The target was the regulatory protein Spx from Alphaproteobacteria.

Target sequence: MLTVYGLKTCDTTKKSLKWLERRDVPHRYLDVRADGVDIERLTLWAMEVGWEALMNRGSTTWRNLPDVIRENVTEDTALALMVENPTLIKRPVIEVENGLIVGFKPQQQRDLEAAIK

Starting binder sequence: MSEYQKELERNVEGIAATFNYLLEKRGLKDHRRVVIVYAIFDPKTKSVSMELRMEEDKPVKDPKLKKALERIKSTFERLTAIFLERFAKKVRQ

Predicted starting complex, target first:
Amino acid sequence: MLTVYGLKTCDTTKKSLKWLERRDVPHRYLDVRADGVDIERLTLWAMEVGWEALMNRGSTTWRNLPDVIRENVTEDTALALMVENPTLIKRPVIEVENGLIVGFKPQQQRDLEAAIK
Amino acid sequence: MSEYQKELERNVEGIAATFNYLLEKRGLKDHRRVVIVYAIFDPKTKSVSMELRMEEDKPVKDPKLKKALERIKSTFERLTAIFLERFAKKVRQ
Repeated sequence: MLTVYGLKTCDTTKKSLKWLERRDVPHRYLDVRADGVDIERLTLWAMEVGWEALMNRGSTTWRNLPDVIRENVTEDTALALMVENPTLIKRPVIEVENGLIVGFKPQQQRDLEAAIK
Repeated sequence: MSEYQKELERNVEGIAATFNYLLEKRGLKDHRRVVIVYAIFDPKTKSVSMELRMEEDKPVKDPKLKKALERIKSTFERLTAIFLERFAKKVRQ
């Protein structure tokens, strides 16, 4: 069972859901803001791919962080920021049986295609 | 100083700054408080303890702000416990 974490208003999240629907791939969707992402799950994701790969540096929230925080981010502070501000989490995050796919650019689409075979 | 102590020192500084930022974002900007985060590393036992304390001139009375404070404290406490558990496993190996 694949789980897609994202935001309903995010175009890239919508793309990934349509991509899976067109292929009749069973999946579950969780909204990172409405359903939340608990700290234990974020920690597991960070262990898998690194907190840097999870951080949405394109967000207004990231750009508005004080310099002292942004310049001194560690795993703990990154995860605390993400829990409190889910828009800081890259979207989508797709849990597959043996891995994690973050984002939905062409490389991630290839990774997802491989994972569903 | 060990690599473990350097990592803990950076985390302590970051935790304090991030904790205050999250509180100020929630409206505690004008509320006088002291946030203390410190870590104790015992090189003989290779044990680590961390504490997050907040002292304030006046208790937070607004229920919405009080709930936010409790949630943010809980988030940092849980993250610190997970970090220390992983840290302890590395040291024992």

All structures and effects on binding described here were predicted computationally, and none was measured in a laboratory.

The first candidate put lysine in place of Ile72, on the binder's second helix, and this swap greatly impaired predicted binding. In the parent, meaning the best design so far, the isoleucine rested against the target's Glu84. A lysine might seem a natural partner for that glutamate, but the candidate could not be placed reliably on the target. The position may have needed a branched, nonpolar side chain more than a charge. The starting design remained the parent.

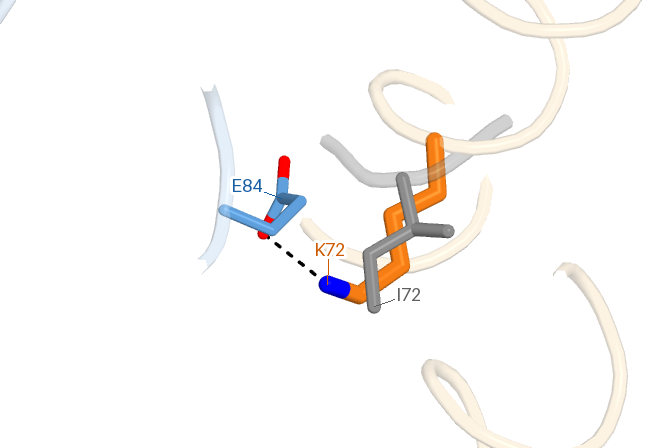
Lysine in place of Ile72 near target Glu84, with the old side chain in gray, the new one in orange and the target in blue. Each close-up shows one of several predicted models, with close polar atoms joined by dashes; the text goes by what most predictions agree on, which may be fewer bonds.

With tryptophan in place of the binder's Phe76, predicted binding fell. This second-helix phenylalanine had lain against target Ala80, whose small side chain lets a partner helix come close. The larger ring may have crowded that approach, though there was no dependable model of the complex to show it. Phe76 stayed.

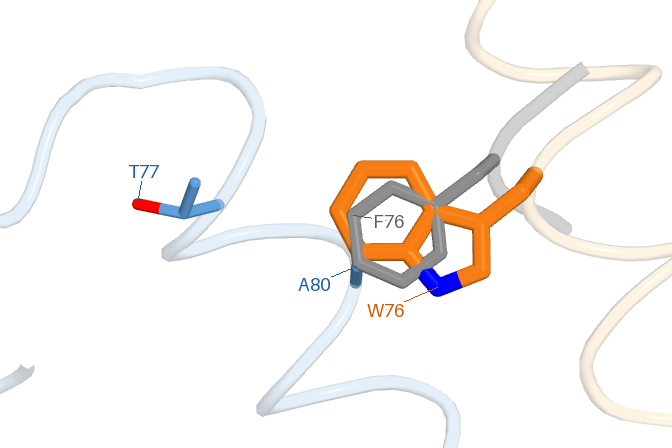
Tryptophan in place of Phe76, with target Thr77 and Ala80.

After a swap to glutamate in place of Ser74, also on the binder's second helix, predicted affinity held about steady. Neither side chain made a lasting contact with the target, which fits the lack of effect. The parent was kept.

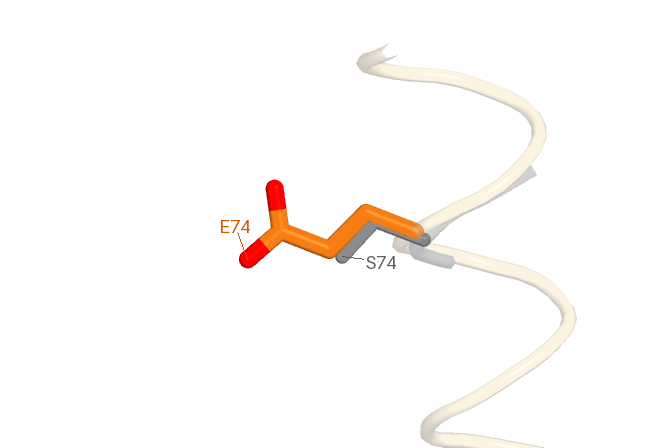
Glutamate in place of Ser74, with no target residue near enough to draw.

When introduced into the same helix, phenylalanine in place of Arg78 improved predicted binding. The arginine had touched target Ile39 and formed a salt bridge with Glu40. The ring gave up the charge pairing but lay against both residues, plausibly making a better nonpolar cover for Ile39. Nearby, binder Thr75 moved its contact from target Val83 to Ile39, binder Leu79 reached target Asp76, and binder Ile82 and Phe83 loosened from target Thr43 and Asp76, respectively. This candidate became the parent.

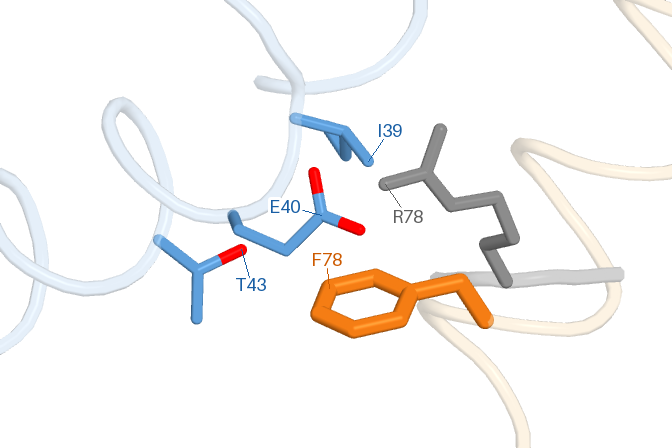
Phenylalanine in place of Arg78, with target Ile39, Glu40 and Thr43.

With isoleucine in place of the binder's Leu79, modelled binding fell. The leucine had sat among the target's Ile39, Asp76, Leu79 and Ala80. Isoleucine no longer reached target Leu79, although binder Ile82 and Phe83 regained their contacts. The two side chains are the same size, but isoleucine branches closer to the backbone, so shape probably mattered here. The swap was dropped.

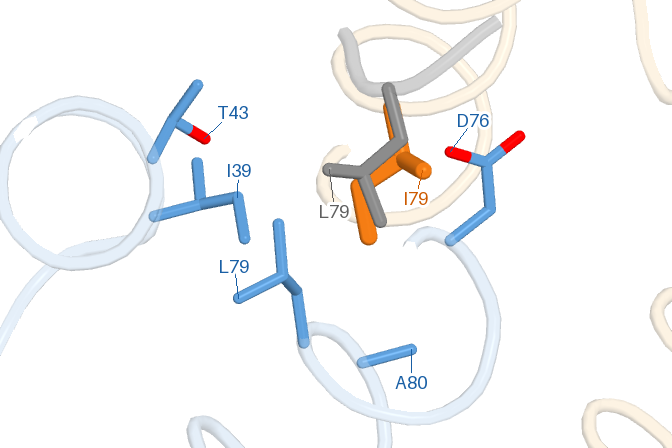
Isoleucine in place of binder Leu79, with target Ile39, Thr43, Asp76, Leu79 and Ala80.

The next candidate combined leucine in place of Arg10, histidine in place of Thr18 and tryptophan in place of Thr75. As a result, predicted affinity decreased sharply. On the binder's first helix, Arg10 had touched target Thr74, and Thr18 had met target Thr77 and Leu81. On the second, Thr75 had fitted against target Ile39 and Ala80. No trustworthy bound arrangement emerged. Rings may have been too bulky for the threonine sites, but no swap could be blamed individually, and none was kept.

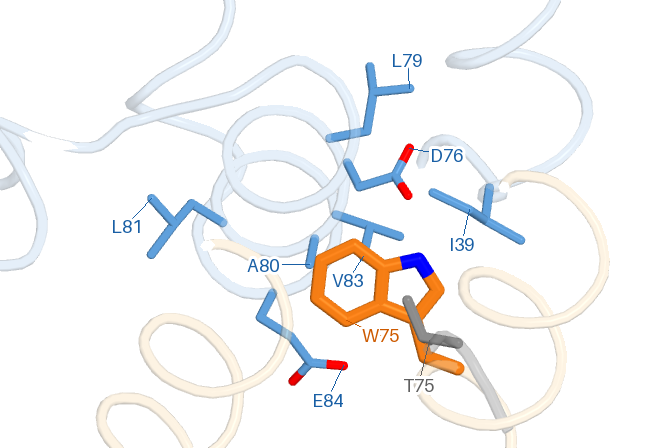
Tryptophan in place of Thr75, overlaid on the parent's pose, with target residues including Ile39, Ala80 and Val83.

When introduced into the binder, methionine in place of Leu79 severely impaired predicted binding. It still touched target Ile39, Asp76 and Leu79, but lost Ala80. An unbranched, flexible chain apparently could not fill the site as leucine's forked tip did, suggesting again that being hydrophobic was not enough. The parent kept its leucine.

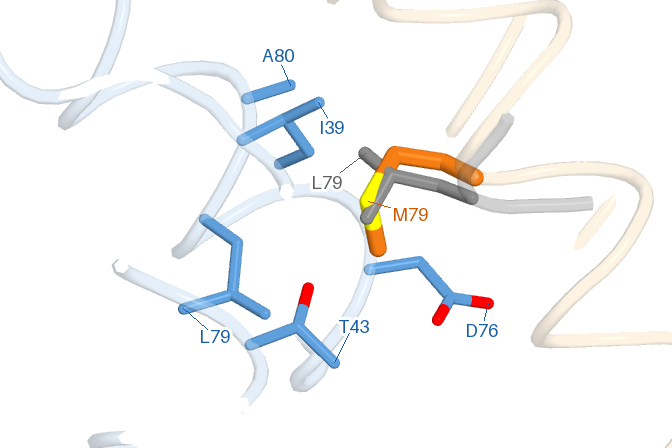
Methionine in place of binder Leu79, with target Ile39, Thr43, Asp76, Leu79 and Ala80.

With valine in place of Tyr21, glutamate in place of Lys25 and leucine in place of Phe78, predicted binding fell steeply. Tyr21, on the binder's first helix, had spread across the target's nonpolar Leu65, Pro66, Ile69 and Leu81. Binder Lys25 had hydrogen-bonded to target Asn85, and Phe78 had covered target Ile39 and Glu40. The candidate's position on the target was too uncertain to read new contacts. Losing the aromatic rings could have contributed, as could adding a negative charge near target Glu84. All three swaps were discarded.

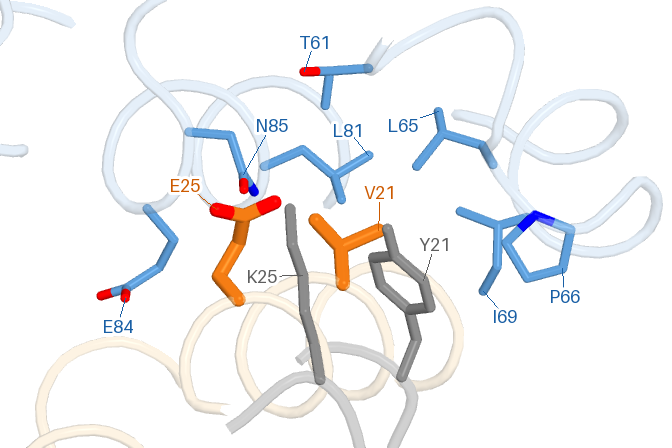
Valine in place of Tyr21 and glutamate in place of Lys25, overlaid on the parent's pose, with target residues including Leu65, Pro66, Ile69, Leu81 and Asn85.

Following a swap to lysine in place of Arg26, on the binder's first helix, computed affinity held roughly level. The arginine had formed a salt bridge with target Glu84 and a hydrogen bond to its backbone. Lysine preserved only the salt bridge, and binder Lys25 lost its bond to target Asn85. Those hydrogen bonds seemed to add little here. The parent was unchanged.

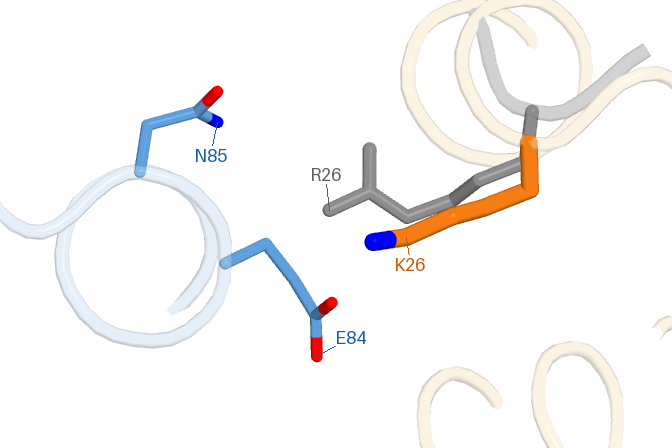
Lysine in place of Arg26, with target Glu84 and Asn85.

When introduced into the binder, alanine in place of Arg26 had essentially no effect on predicted binding. Alanine made no stable contact with the target, so even the salt bridge to Glu84 appeared dispensable in this parent. Charge pairs often contribute less than they seem to, because both partners must give up favorable interactions with water. Arg26 was retained.

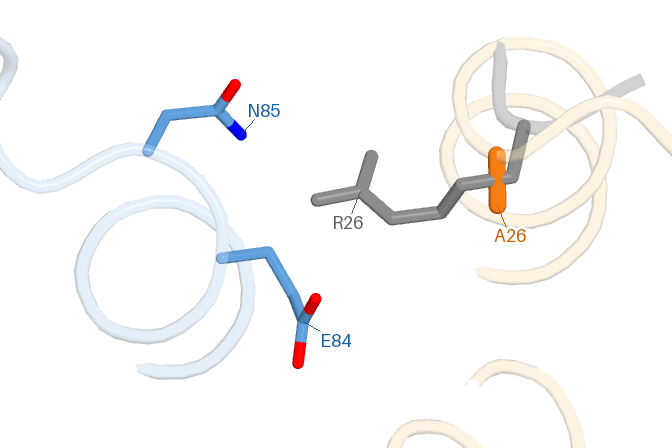
Alanine in place of Arg26, with target Glu84 and Asn85.

With threonine in place of Asn11, asparagine in place of Tyr21 and histidine in place of Arg26, all on the binder's first helix, expected binding fell a long way. In the parent, Asn11 had hydrogen-bonded to target Asp76, Tyr21 had covered the patch around target Leu65, and Arg26 had paired with target Glu84. The candidate yielded no reliable complex and was set aside. Like the earlier combination that removed Tyr21, it hinted that the patch needed a broad ring, but neither isolated that swap.

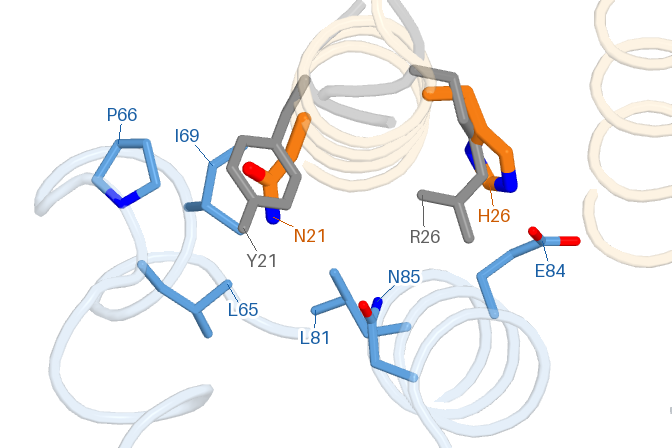
Asparagine in place of Tyr21 and histidine in place of Arg26, overlaid on the parent's pose, with target Leu65, Pro66, Ile69, Leu81, Glu84 and Asn85.

Another candidate carried glutamine in place of Lys25, arginine in place of Ile82 and tyrosine in place of Phe83. As a result, predicted affinity increased. Glutamine maintained the hydrogen bond to target Asn85, and tyrosine only grazed target Asp76, as phenylalanine had. The clearest change was at position 82 on the second helix. Where isoleucine had scarcely reached target Thr43, arginine lay against it and formed salt bridges with target Glu75 and Asp76. A long, positive side chain suited that acidic patch and may explain the gain, although it was not tested alone. All three swaps passed into the new parent.

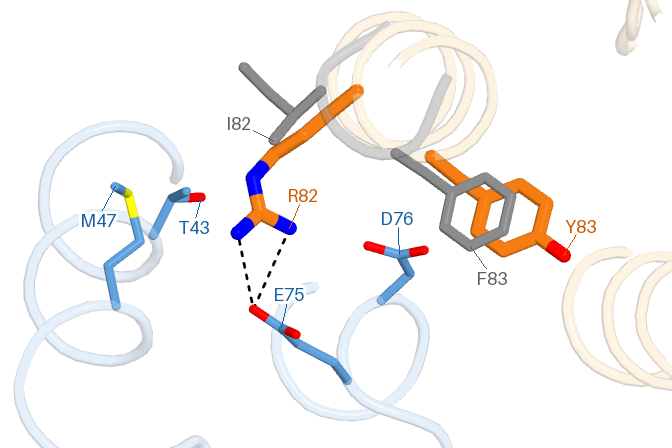
Arginine in place of Ile82 and tyrosine in place of Phe83, with target Thr43, Met47, Glu75 and Asp76.

When introduced into this binder, tyrosine in place of Leu79 greatly impaired modelled binding. Tyrosine kept the leucine's partners, reached target Val83 and hydrogen-bonded to the backbone of target Ile39. Binder Phe76 and Thr80 also gained contacts, with target Thr77 and Asp76 respectively. However, binder Ile72 left target Glu84, and Arg82 lost its salt bridges. The large ring may have wedged the helix out of its preferred position, a reminder that added contacts need not mean a better fit. The swap was not kept.

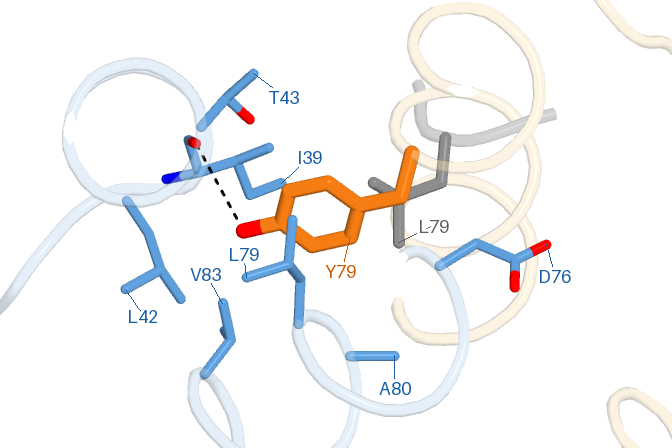
Tyrosine in place of binder Leu79, with target residues including Ile39, Asp76, Leu79, Ala80 and Val83.

With tyrosine in place of the binder's Phe78, predicted binding stayed about level. The ring still covered target Ile39 and Glu40 and now also touched Thr43. The site seemed to tolerate the added hydroxyl without rewarding it, and the parent kept phenylalanine.

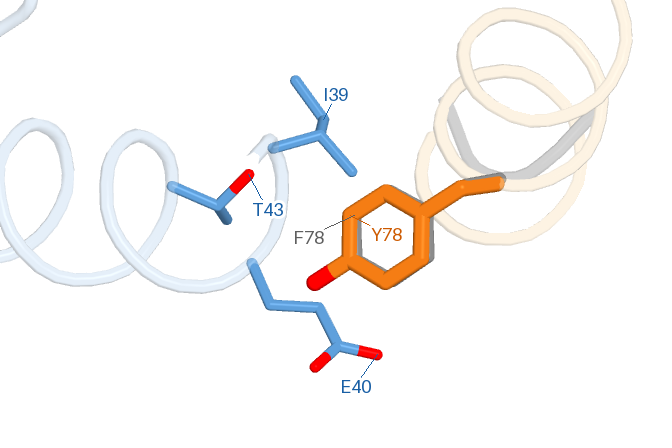
Tyrosine in place of Phe78, with target Ile39, Glu40 and Thr43.

As a result of valine in place of Ala17, on the binder's first helix, predicted affinity increased greatly. Alanine had only brushed target Ile69, whereas valine settled against it. Its extra methyl groups probably filled a gap beside the nonpolar patch already covered by binder Tyr21. Elsewhere, binder Phe19 replaced Phe76 against target Ala80, binder Arg86 formed a salt bridge with target Glu75, and binder Leu79 lost touch with target Asp76. A slight repositioning of both helices may therefore have contributed. This candidate became the parent.

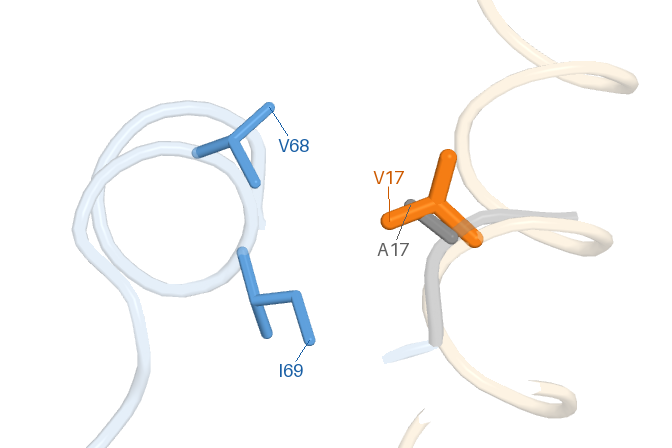
Valine in place of Ala17, with target Val68 and Ile69.

When introduced together, arginine in place of Asn11, phenylalanine in place of Tyr83 and valine in place of Ala88 strongly impaired predicted binding. Asn11 had only skimmed target Thr74 in this parent, while arginine formed a salt bridge with target Asp76. Binder position 83 stayed marginal, and position 88 had no lasting contact either way. Binder Phe76, Phe78 and Leu79 gained some packing, but Phe19 left target Ala80, Arg71 lost its packing against target Glu84, and Arg82 lost its bridge to target Glu75. Arg11 may have competed with Arg82 for the acidic patch, though the swaps' effects could not be separated. The parent stood.

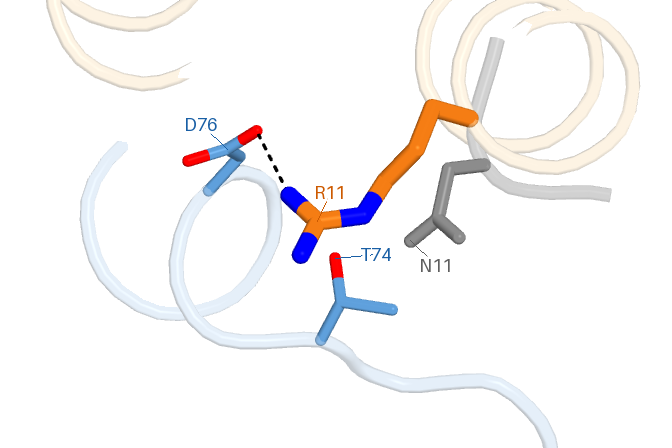
Arginine in place of Asn11, with target Thr74 and Asp76.

With histidine in place of the binder's Arg26, predicted binding fell sharply. A hydrogen bond to target Glu84 replaced the arginine's salt bridge and backbone bond. Farther away, binder Phe19 left target Ala80 and Arg82 lost its salt bridges, while binder Phe76 and Leu79 regained earlier contacts. Since alanine had been tolerated here in an earlier parent, the local losses did not readily explain the drop. Histidine itself may have unsettled the interface, or this parent may have been more sensitive. The swap was rejected.

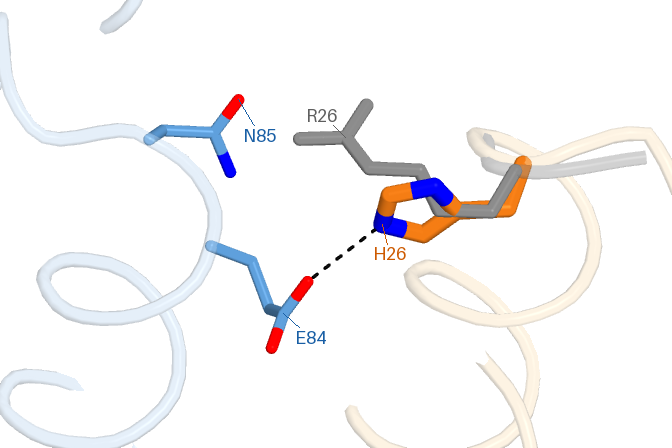
Histidine in place of Arg26, with target Glu84 and Asn85.

The best design overall was the parent carrying Val17, Gln25, Phe78, Arg82 and Tyr83. It was predicted to bind far better than the start, and its interface was modelled with confidence.

Final binder sequence: MSEYQKELERNVEGIAVTFNYLLEQRGLKDHRRVVIVYAIFDPKTKSVSMELRMEEDKPVKDPKLKKALERIKSTFEFLTARYLERFAKKVRQ

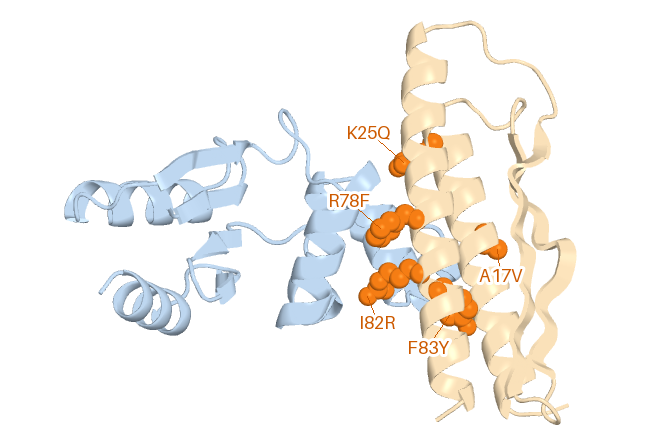
The whole final complex, with the target in pale blue, the binder in pale orange and side chains that differ from the start as orange spheres.

For this target, the predictions favored closely fitted nonpolar contacts bordered by positive charges. On the binder's first helix, that meant valine at 17 against target Ile69 and, on evidence from combined swaps only, a broad ring at 21 over target Leu65, Pro66, Ile69 and Leu81. Binder Thr18, Phe19 and Leu22 extended this surface. On the second helix, the predictions favored nonpolar isoleucine at 72, an aromatic ring at 78 over target Ile39, and specifically leucine at 79 against target Ile39, Leu79 and Ala80, with the binder's small Thr75 alongside.

Around that core, the favored design paired its Arg82 and Arg86 with the acidic patch at target Glu75 and Asp76, its Arg26 and Arg71 with target Glu84, and its Gln25 with target Asn85, although not every pairing appeared essential. The predictions argued against lysine at binder position 72, tryptophan at 76, histidine at 26, and isoleucine, methionine or tyrosine at 79. Less conclusively, they also disfavored bulky rings at 18 and 75, small side chains at 21, and arginine at 11.